User: The target is a transposase from Actinomycetes. Its site is mostly helical, with leucines, alanines and a valine lying among arginines, glutamines and histidines. How does a small binder cover the greasy patches while satisfying the polar groups around them?

Target sequence: MTLTTTRISPDWPCQVKTPGSYDWERSAAKWLRELVPARYASYPALIRHPVLLARHAQIQVQQEIRVARTALQTARADLPGLGLPESVIEHTIKLYAAEVLQLQHIARSVRAVSQALVEHNAGR

Starting minibinder, 64 residues: QDLSIEETFPLTDEQFDKAFDLFIEQLIKDGQYEALKRNPGSVEYYLSLIEEFKNVVYKEFFAN

This is the structural model for those sequences.
């Protein structure tokens, strides 16, 4: 067992207990399950090994970032063809931009949690 | 004067990651990062931050 001096990443999500607390891995897994499609969250291997769940969540969030950036990058060209009012188009563009920022922040938090899980696993 | 939202997103993945790191550093310096962490699921909160992110992109990649 390897003791890790705790210096909490500034990106650590508020939904997850600090590393080293009694049940922090379960709280991490609970949060990570919210980030992946439900069927993956119920796979026994991912339930038993939060580091695998974290890896899947990293991949999932990265794909969602690509989707959101593509939607944003094409919005000005594509949305007028749908017959939408200009105010709706402008709001939709802002929503995609906000979504990209939110997902990037989530990706940083997933990376922080994943790193802690990897370090804990390696110290076993 | 300012970049359009669309102009902030032709960045490469590497440029975007850099800009986002700088944006977070700025929020920390401004004392705003703790509020961001408490509102992780609120799209309205991120809507309010778009202009600050655009300014970071402008300074890093478009200013002289």
């Amino acid at each position: 067992m390897t003791l890790t001096t705790t210096r909490i990443s500034p990106d650590w999500p508020c939904q997850v207990k600090t590393p080293g607390s009694y049940d922090w891995e379960r709280s991490a897994a609970k949060w990570l399950r919210e980030l992946v499609p439900a069927r993956y969250a119920s796979y026994p291997a991912l339930i038993r090994h939060p580091v695998l769940l974290a890896r899947h969540a990293q991949i999932q969030v990265q794909q969602e970032i690509r989707v959101a950036r593509t939607a944003l990058q094409t919005a000005r060209a594509d949305l007028p063809g749908l017959g939408l009012p200009e105010s709706v188009i402008e709001h939709t563009i802002k929503l995609y931009a906000a979504e990209v920022l939110q997902l990037q922040h989530i990706a940083r938090s997933v990376r922080a949690v994943s790193q802690a899980l990897v370090e804990h696993n390696a110290g076993r | 004067q300012d970049l359009s939202i669309e102009e902030t997103f032709p960045l490469t993945d590497e440029q975007f990651d850099k800009a986002f790191d700088l944006f977070i550093e700025q929020l920390i310096k401004d004392g705003q990062y703790e509020a961001l962490k408490r509102n992780p699921g609120s799209v309205e909160y991120y809507l309010s931050l778009i202009e600050e992110f655009k300014n970071v992109v402008y300074k890093e990649f478009f200013a002289n």

Advisor: Comparing variants helps answer that. Every structure and binding outcome here is computed, not measured. Each step makes one or two swaps in the incumbent, the best binder so far, and is judged against it.

User: Is leucine in place of the binder's Phe16 likely to strengthen binding?

Advisor: Yes, that is the prediction, and Leu16 joins the incumbent. On helix 2, phenylalanine rests against target Arg69, Val100 and Gln104. Leucine keeps Arg69 and Gln104 but leaves Val100. Elsewhere, binder Asp17 loses its hydrogen bond to target Gln104, and binder Pro40 meets target Cys14. The smaller side chain may fit more comfortably, though the contacts don't clearly explain the gain.

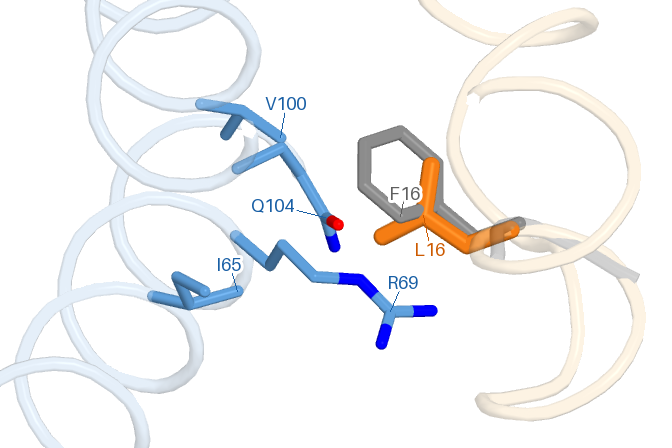
Leucine (orange) in place of Phe16 (gray), with target Ile65, Arg69, Val100 and Gln104 (blue). Throughout, dashed lines are the polar contacts of just the one model drawn; only those that persist from model to model count as bonds in the text.

User: Is the variant with tryptophan in place of Glu6 and asparagine in place of Leu36 worse at binding than the incumbent?

Advisor: No, they're predicted to be comparable, so neither swap stays. On helix 1, tryptophan gives up a salt bridge to target Arg76 but lies against that residue, Ala75 and Ile93. On helix 3, Asn36 touches target His105 as leucine does. Other contacts shift too, including a new salt bridge from binder Arg38 to target Glu64, so gains and losses may cancel.

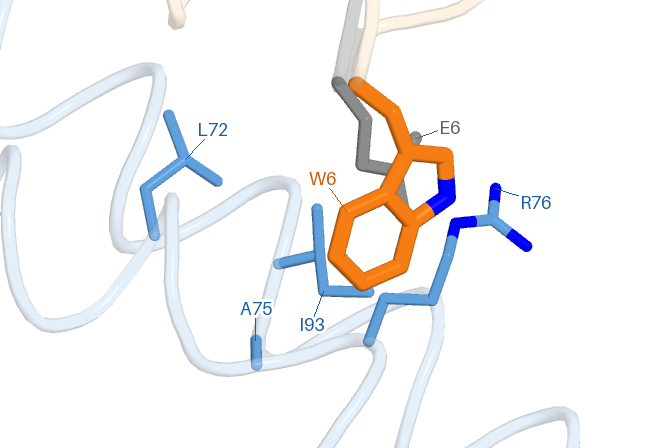
Tryptophan in place of Glu6, with target Leu72, Ala75, Arg76 and Ile93.

User: Is the variant with glutamine in place of Asp21 worth synthesizing for tighter binding?

Advisor: No, it is predicted to bind far worse. Asp21, on helix 2, forms a salt bridge with target Arg108, and the glutamine variant has no reliable placement on the target. Glutamine can hydrogen-bond but is neutral, which suggests the negative charge matters here.

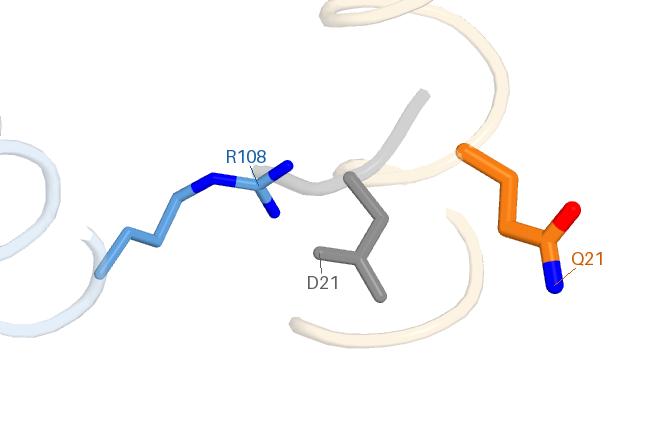
Glutamine in place of Asp21, overlaid on the earlier design's pose, with target Arg108.

User: Would you expect alanine in place of Tyr46 to loosen the binder's hold?

Advisor: Yes, the modelled hold loosens. From helix 4, Tyr46 covers target Ala98, Leu101, Gln102 and His105 and hydrogen-bonds to that histidine. Alanine reaches only Ala98, so the cost probably comes from losing the broad ring and its hydroxyl.

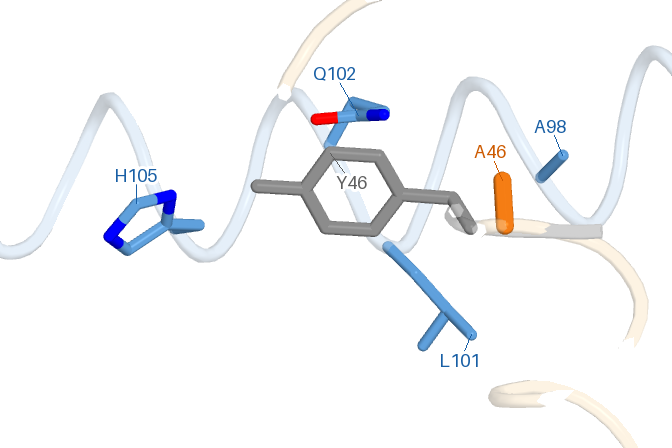
Alanine in place of Tyr46, with target Ala98, Leu101, Gln102 and His105.

User: What happens with alanine in place of Ile5 and threonine in place of Ile24?

Advisor: Predicted binding gets much weaker. Ile5, on helix 1, nestles against target Leu72, Ile93 and Lys94, whereas alanine only grazes that area. On helix 2, Thr24 keeps isoleucine's contact with target Arg108. Lost hydrophobic bulk at position 5 is a plausible cause, but this step doesn't separate the swaps.

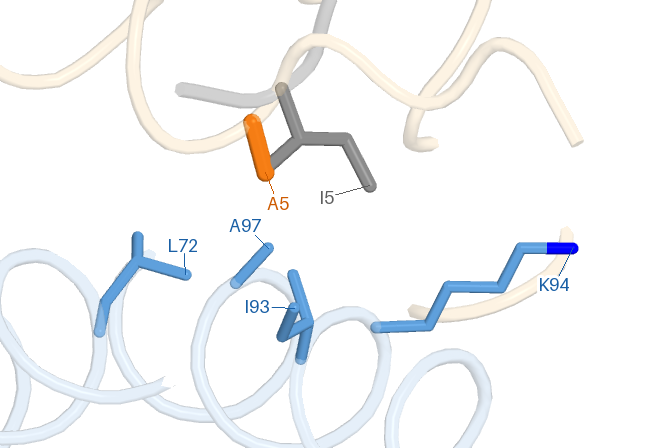
Alanine in place of Ile5, with target Leu72, Ile93, Lys94 and Ala97.

User: Is methionine in place of Phe53 likely to strengthen binding?

Advisor: No, it is expected to weaken it greatly. Both side chains reach target Leu101 from helix 4, so that contact doesn't explain the drop. Elsewhere some contacts form, while binder Ile5 leaves target Leu72 and binder Ile24 leaves target Arg108. Perhaps the rigid ring helps brace the binder's helices.

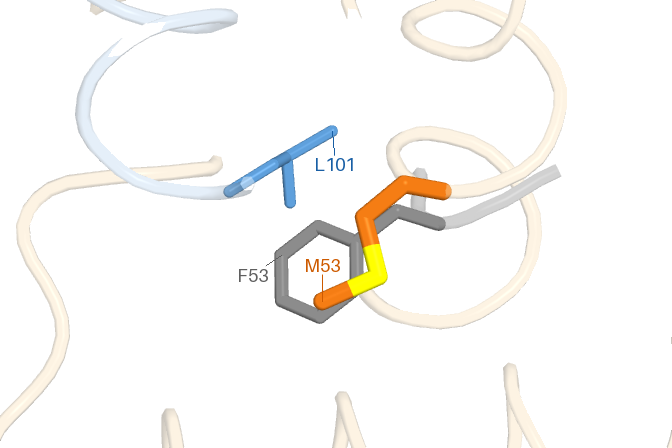
Methionine in place of Phe53, with target Leu101.

User: Is the variant with lysine in place of Leu16 and arginine in place of Phe53 worse than the incumbent?

Advisor: Yes, far worse by prediction, with no dependable bound arrangement. Leu16 lies against target Arg69 and Gln104, and Phe53 against target Leu101. Both swaps replace hydrophobic groups with positive charges near an arginine-rich surface, and either could be responsible.

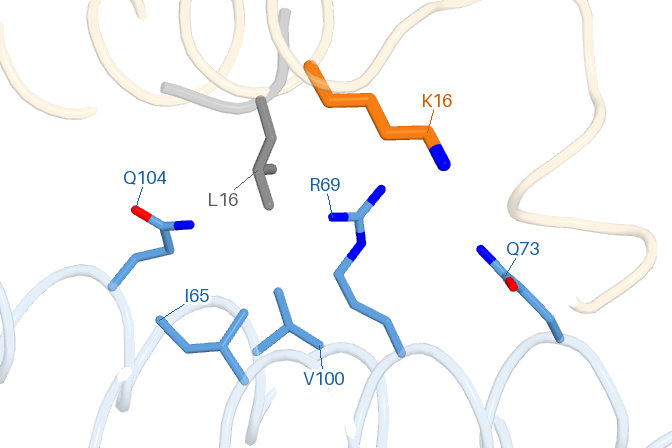
Lysine in place of Leu16, overlaid on the earlier design's pose, with target Ile65, Arg69, Gln73, Val100 and Gln104.

User: For tighter binding, is it worth making glutamine in place of Phe9 with valine in place of Phe20?

Advisor: No, computed binding is much poorer, and where the variant sits is uncertain. Phe9, on helix 1, covers target Leu72, Ala97, Val100 and Leu101. Phe20, on helix 2, spans target Leu101, Gln104, His105 and Arg108. A polar amide and a short branched group probably cannot replace that coverage, though their separate costs are unknown.

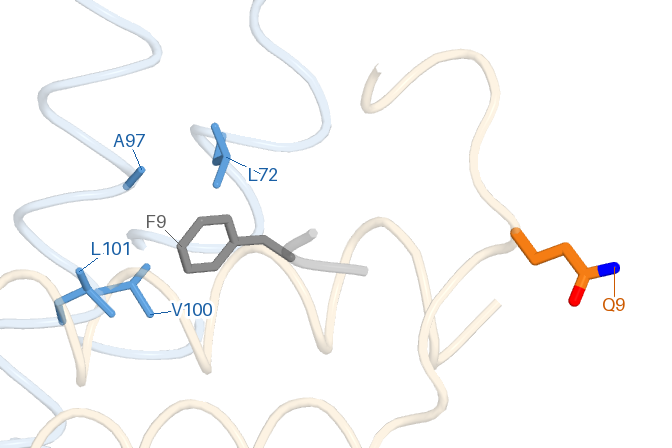
Glutamine in place of Phe9, overlaid on the earlier design's pose, with target Leu72, Ala97, Val100 and Leu101.

User: Would you expect glutamate in place of Ile5 and histidine in place of Tyr33 to loosen the hold?

Advisor: Yes, the predicted hold loosens sharply. Ile5 sits on the patch around target Ile93, while Tyr33, on helix 3, touches target Pro10 and hydrogen-bonds to target Asp11 and His105. Neither replacement keeps a consistent contact. Charge may suit the greasy patch poorly, and histidine may be too short, but the effects are entangled.

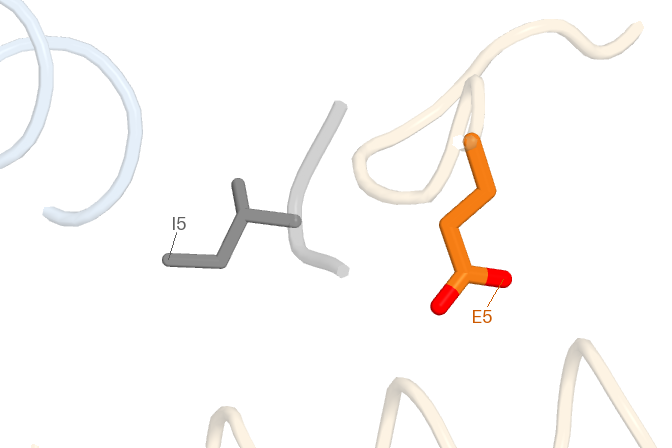
Glutamate in place of Ile5, with the old binder overlaid on the new pose and no target residue near enough to draw.

User: What happens if we go with asparagine in place of Tyr46?

Advisor: Binding gets weaker in the prediction. Asparagine touches only target Ala98, giving up Leu101, Gln102 and the hydrogen bond to His105. Neighbouring binder Leu47 also loses target Leu95, as it does with alanine here. Polarity apparently cannot stand in for the ring's reach.

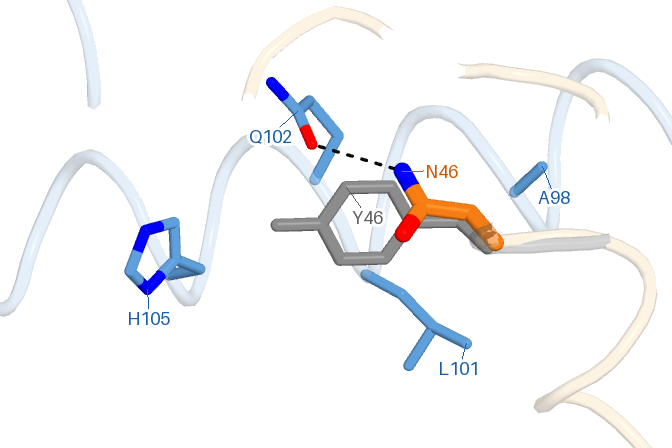
Asparagine in place of Tyr46, with target Ala98, Leu101, Gln102 and His105.

User: Is glutamine in place of Tyr46 likely to strengthen binding?

Advisor: No, it is predicted to weaken it severely. No trustworthy pose emerges to compare with tyrosine's span from target Ala98 to His105, so why glutamine fares worse than alanine or asparagine is unexplained. All three point to a preference for tyrosine.

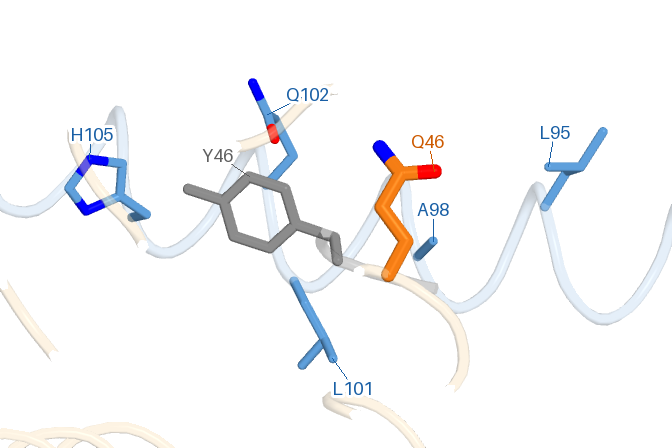
Glutamine in place of Tyr46, with target Leu95, Ala98, Leu101, Gln102 and His105.

User: Does the variant with asparagine in place of Asp17 and leucine in place of Ile50 bind worse than the incumbent?

Advisor: No, their computed binding is similar, and the incumbent stands. Position 17, on helix 2, only brushes target Gln104 either way. On helix 4, Leu50 keeps target Lys94 and Ala97 and adds Leu101, but binder Ile5 loses target Leu72 and Lys94, possibly offsetting that.

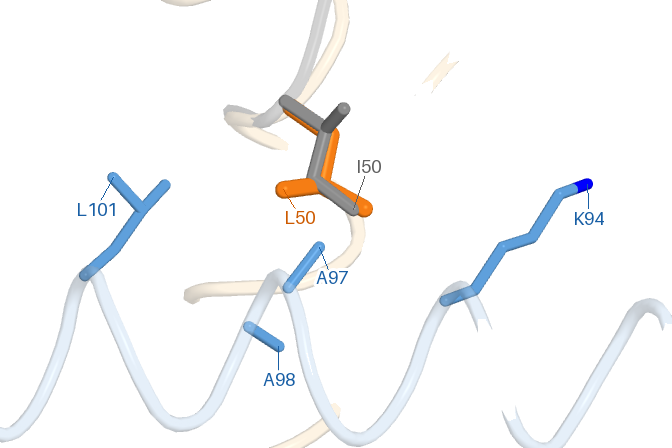
Leucine in place of Ile50, with target Lys94, Ala97, Ala98 and Leu101.

User: Is alanine in place of Asp17 with isoleucine in place of Phe53 worth synthesizing for a tighter hold?

Advisor: No, it is expected to bind far worse, and it cannot be placed with confidence. Asp17 hardly meets target Gln104, while Phe53 rests on target Leu101. The methionine result makes the missing ring a suspect, but Ala17 may contribute.

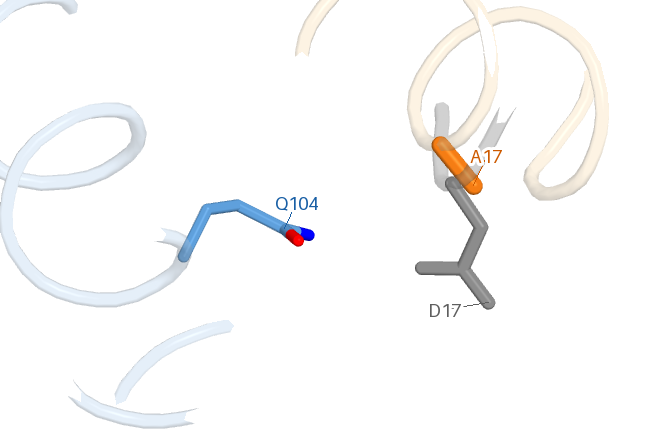
Alanine in place of Asp17, overlaid on the earlier design's pose, with target Gln104.

User: Would you expect glutamine in place of Phe20 to loosen the hold?

Advisor: Yes, the modelled hold is much looser. The ring lies across target Leu101, Gln104, His105 and Arg108, and glutamine retains only Gln104. Even polar side chains offer carbon-rich or flat surfaces, which an aromatic ring probably covers better than a flexible amide.

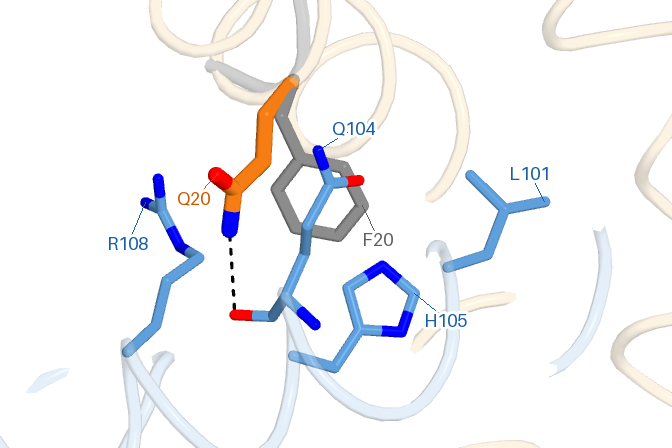
Glutamine in place of Phe20, with target Leu101, Gln104, His105 and Arg108.

User: What happens with lysine in place of the binder's Pro10?

Advisor: Predicted binding improves greatly, and Lys10 joins Leu16 in the incumbent. Either residue in this loop only skims target Arg69 and Gln73, so direct contact doesn't explain it. Nearby, binder Glu6 gains a backbone hydrogen bond with target Gln73. Removing proline's backbone constraint may let helix 1 settle better.

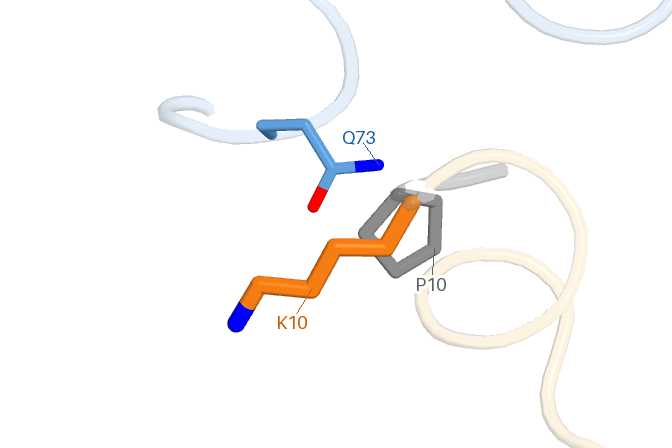
Lysine in place of binder Pro10, with target Gln73.

User: Is aspartate in place of Leu47 likely to strengthen binding?

Advisor: No, the prediction is weaker binding. Leu47, on helix 4, lies against target Lys94, Leu95 and Ala98. Aspartate trades that packing for a salt bridge to Lys94, and the hydrogen bonds from binder Pro40 to target Gln102 and binder Tyr46 to target His105 disappear. The new charge pair apparently doesn't repay those losses.

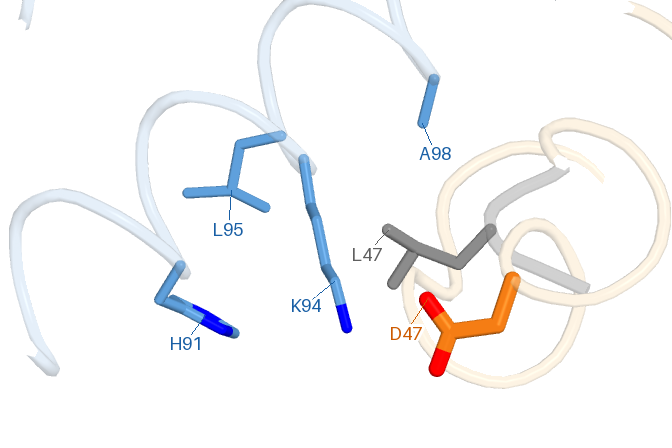
Aspartate in place of Leu47, with target His91, Lys94, Leu95 and Ala98.

User: Is the variant with valine in place of Ile5 and tyrosine in place of Phe20 worse than the incumbent?

Advisor: Yes, its computed binding is worse. Val5 keeps target Ile93 but loses Leu72 and Lys94. Tyr20 retains the ring's contacts and adds a hydrogen bond to the backbone of target Leu101, while binder Tyr46 loses its bond to target His105. The shorter valine, the added hydroxyl or both could be at fault.

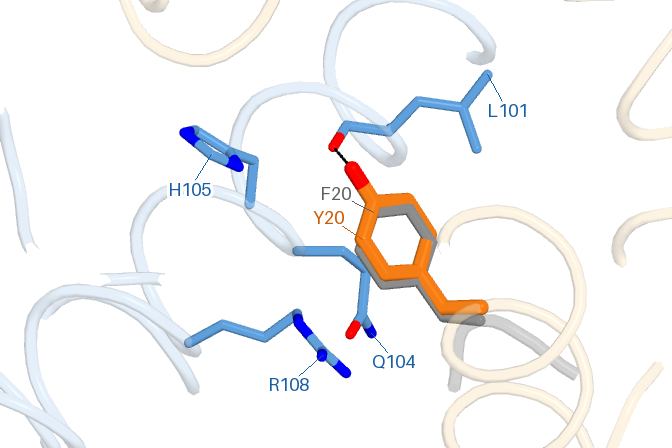
Tyrosine in place of Phe20, with target Leu101, Gln104, His105 and Arg108.

User: Is glutamine in place of Glu6 with lysine in place of Tyr33 worth making for tighter binding?

Advisor: No, it is predicted to bind far worse, with no convincing docked position. Glu6 pairs with target Arg76 and contacts Leu72, Gln73 and Ile93, while Tyr33 engages target Pro10 and Asp11. The tryptophan variant loses the same salt bridge without a net cost, which hints at Tyr33, but neither swap is isolated.

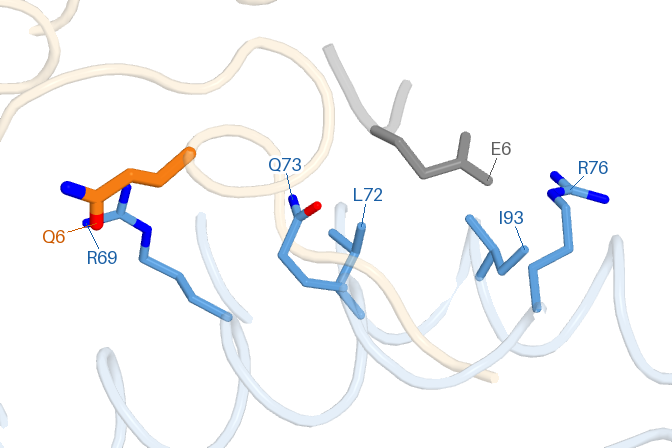
Glutamine in place of Glu6, overlaid on the earlier design's pose, with target Arg69, Leu72, Gln73, Arg76 and Ile93.

User: Would you expect serine in place of Gln1 and serine in place of Pro40 to loosen the hold?

Advisor: No, the predicted hold tightens, and both swaps enter the incumbent. Position 1 has no lasting target contact either way. In its loop, Ser40 keeps proline's backbone hydrogen bond to target Gln102, and binder Tyr33 regains a hydrogen bond to target His105. A more pliable loop may help, but the credit belongs to the pair.

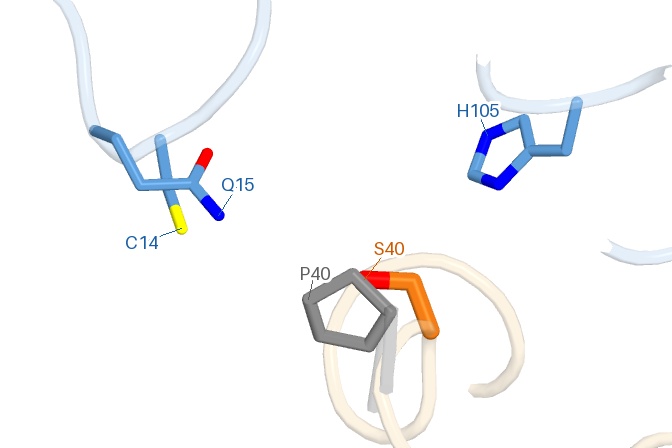
Serine in place of Pro40, with target Cys14, Gln15 and His105.

User: Which design comes out best, and what does this target want?

Advisor: The best carries Ser1, Lys10, Leu16 and Ser40. It is predicted to bind far better than the start, with a confidently modelled interface.

Its sequence: SDLSIEETFKLTDEQLDKAFDLFIEQLIKDGQYEALKRNSGSVEYYLSLIEEFKNVVYKEFFAN

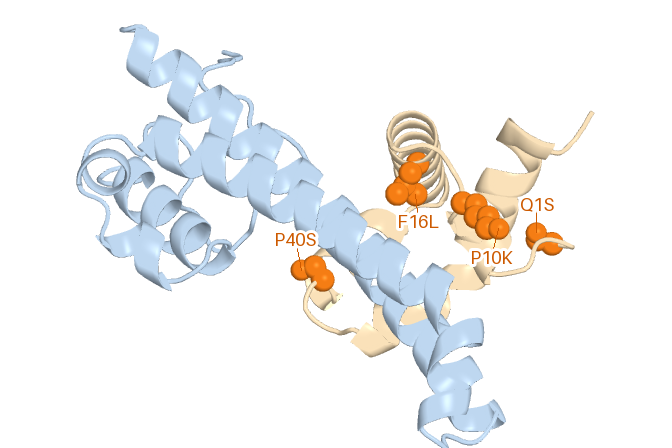
The final complex, with the target pale blue, the binder pale orange and side chains that differ from the start as orange spheres.

The predictions favor a broad hydrophobic face along the target helix running from Ile93 to Arg108. On the binder, that means sizeable aliphatic groups at Ile5, Leu47 and Ile50, aromatic rings at Phe9, Phe20, Tyr46 and Phe53, and leucine over phenylalanine at position 16. Single swaps support positions 16, 20, 46, 47 and 53, while the others rest on paired swaps and contacts.

Around that face, they favor matched polar partners: binder Asp21 for target Arg108 and, less certainly, binder Tyr33 for target Asp11 and His105. Binder Glu6 and Asp13 supply further acids for target Arg76, Arg66 and Arg69. In the binder's loops, lysine is preferred to proline at position 10, and serine at position 40 is favored together with Ser1. The changes to avoid are shrinking the rings at positions 20, 46 and 53, putting polar or charged groups into the hydrophobic face, even to gain a salt bridge, and neutralizing Asp21.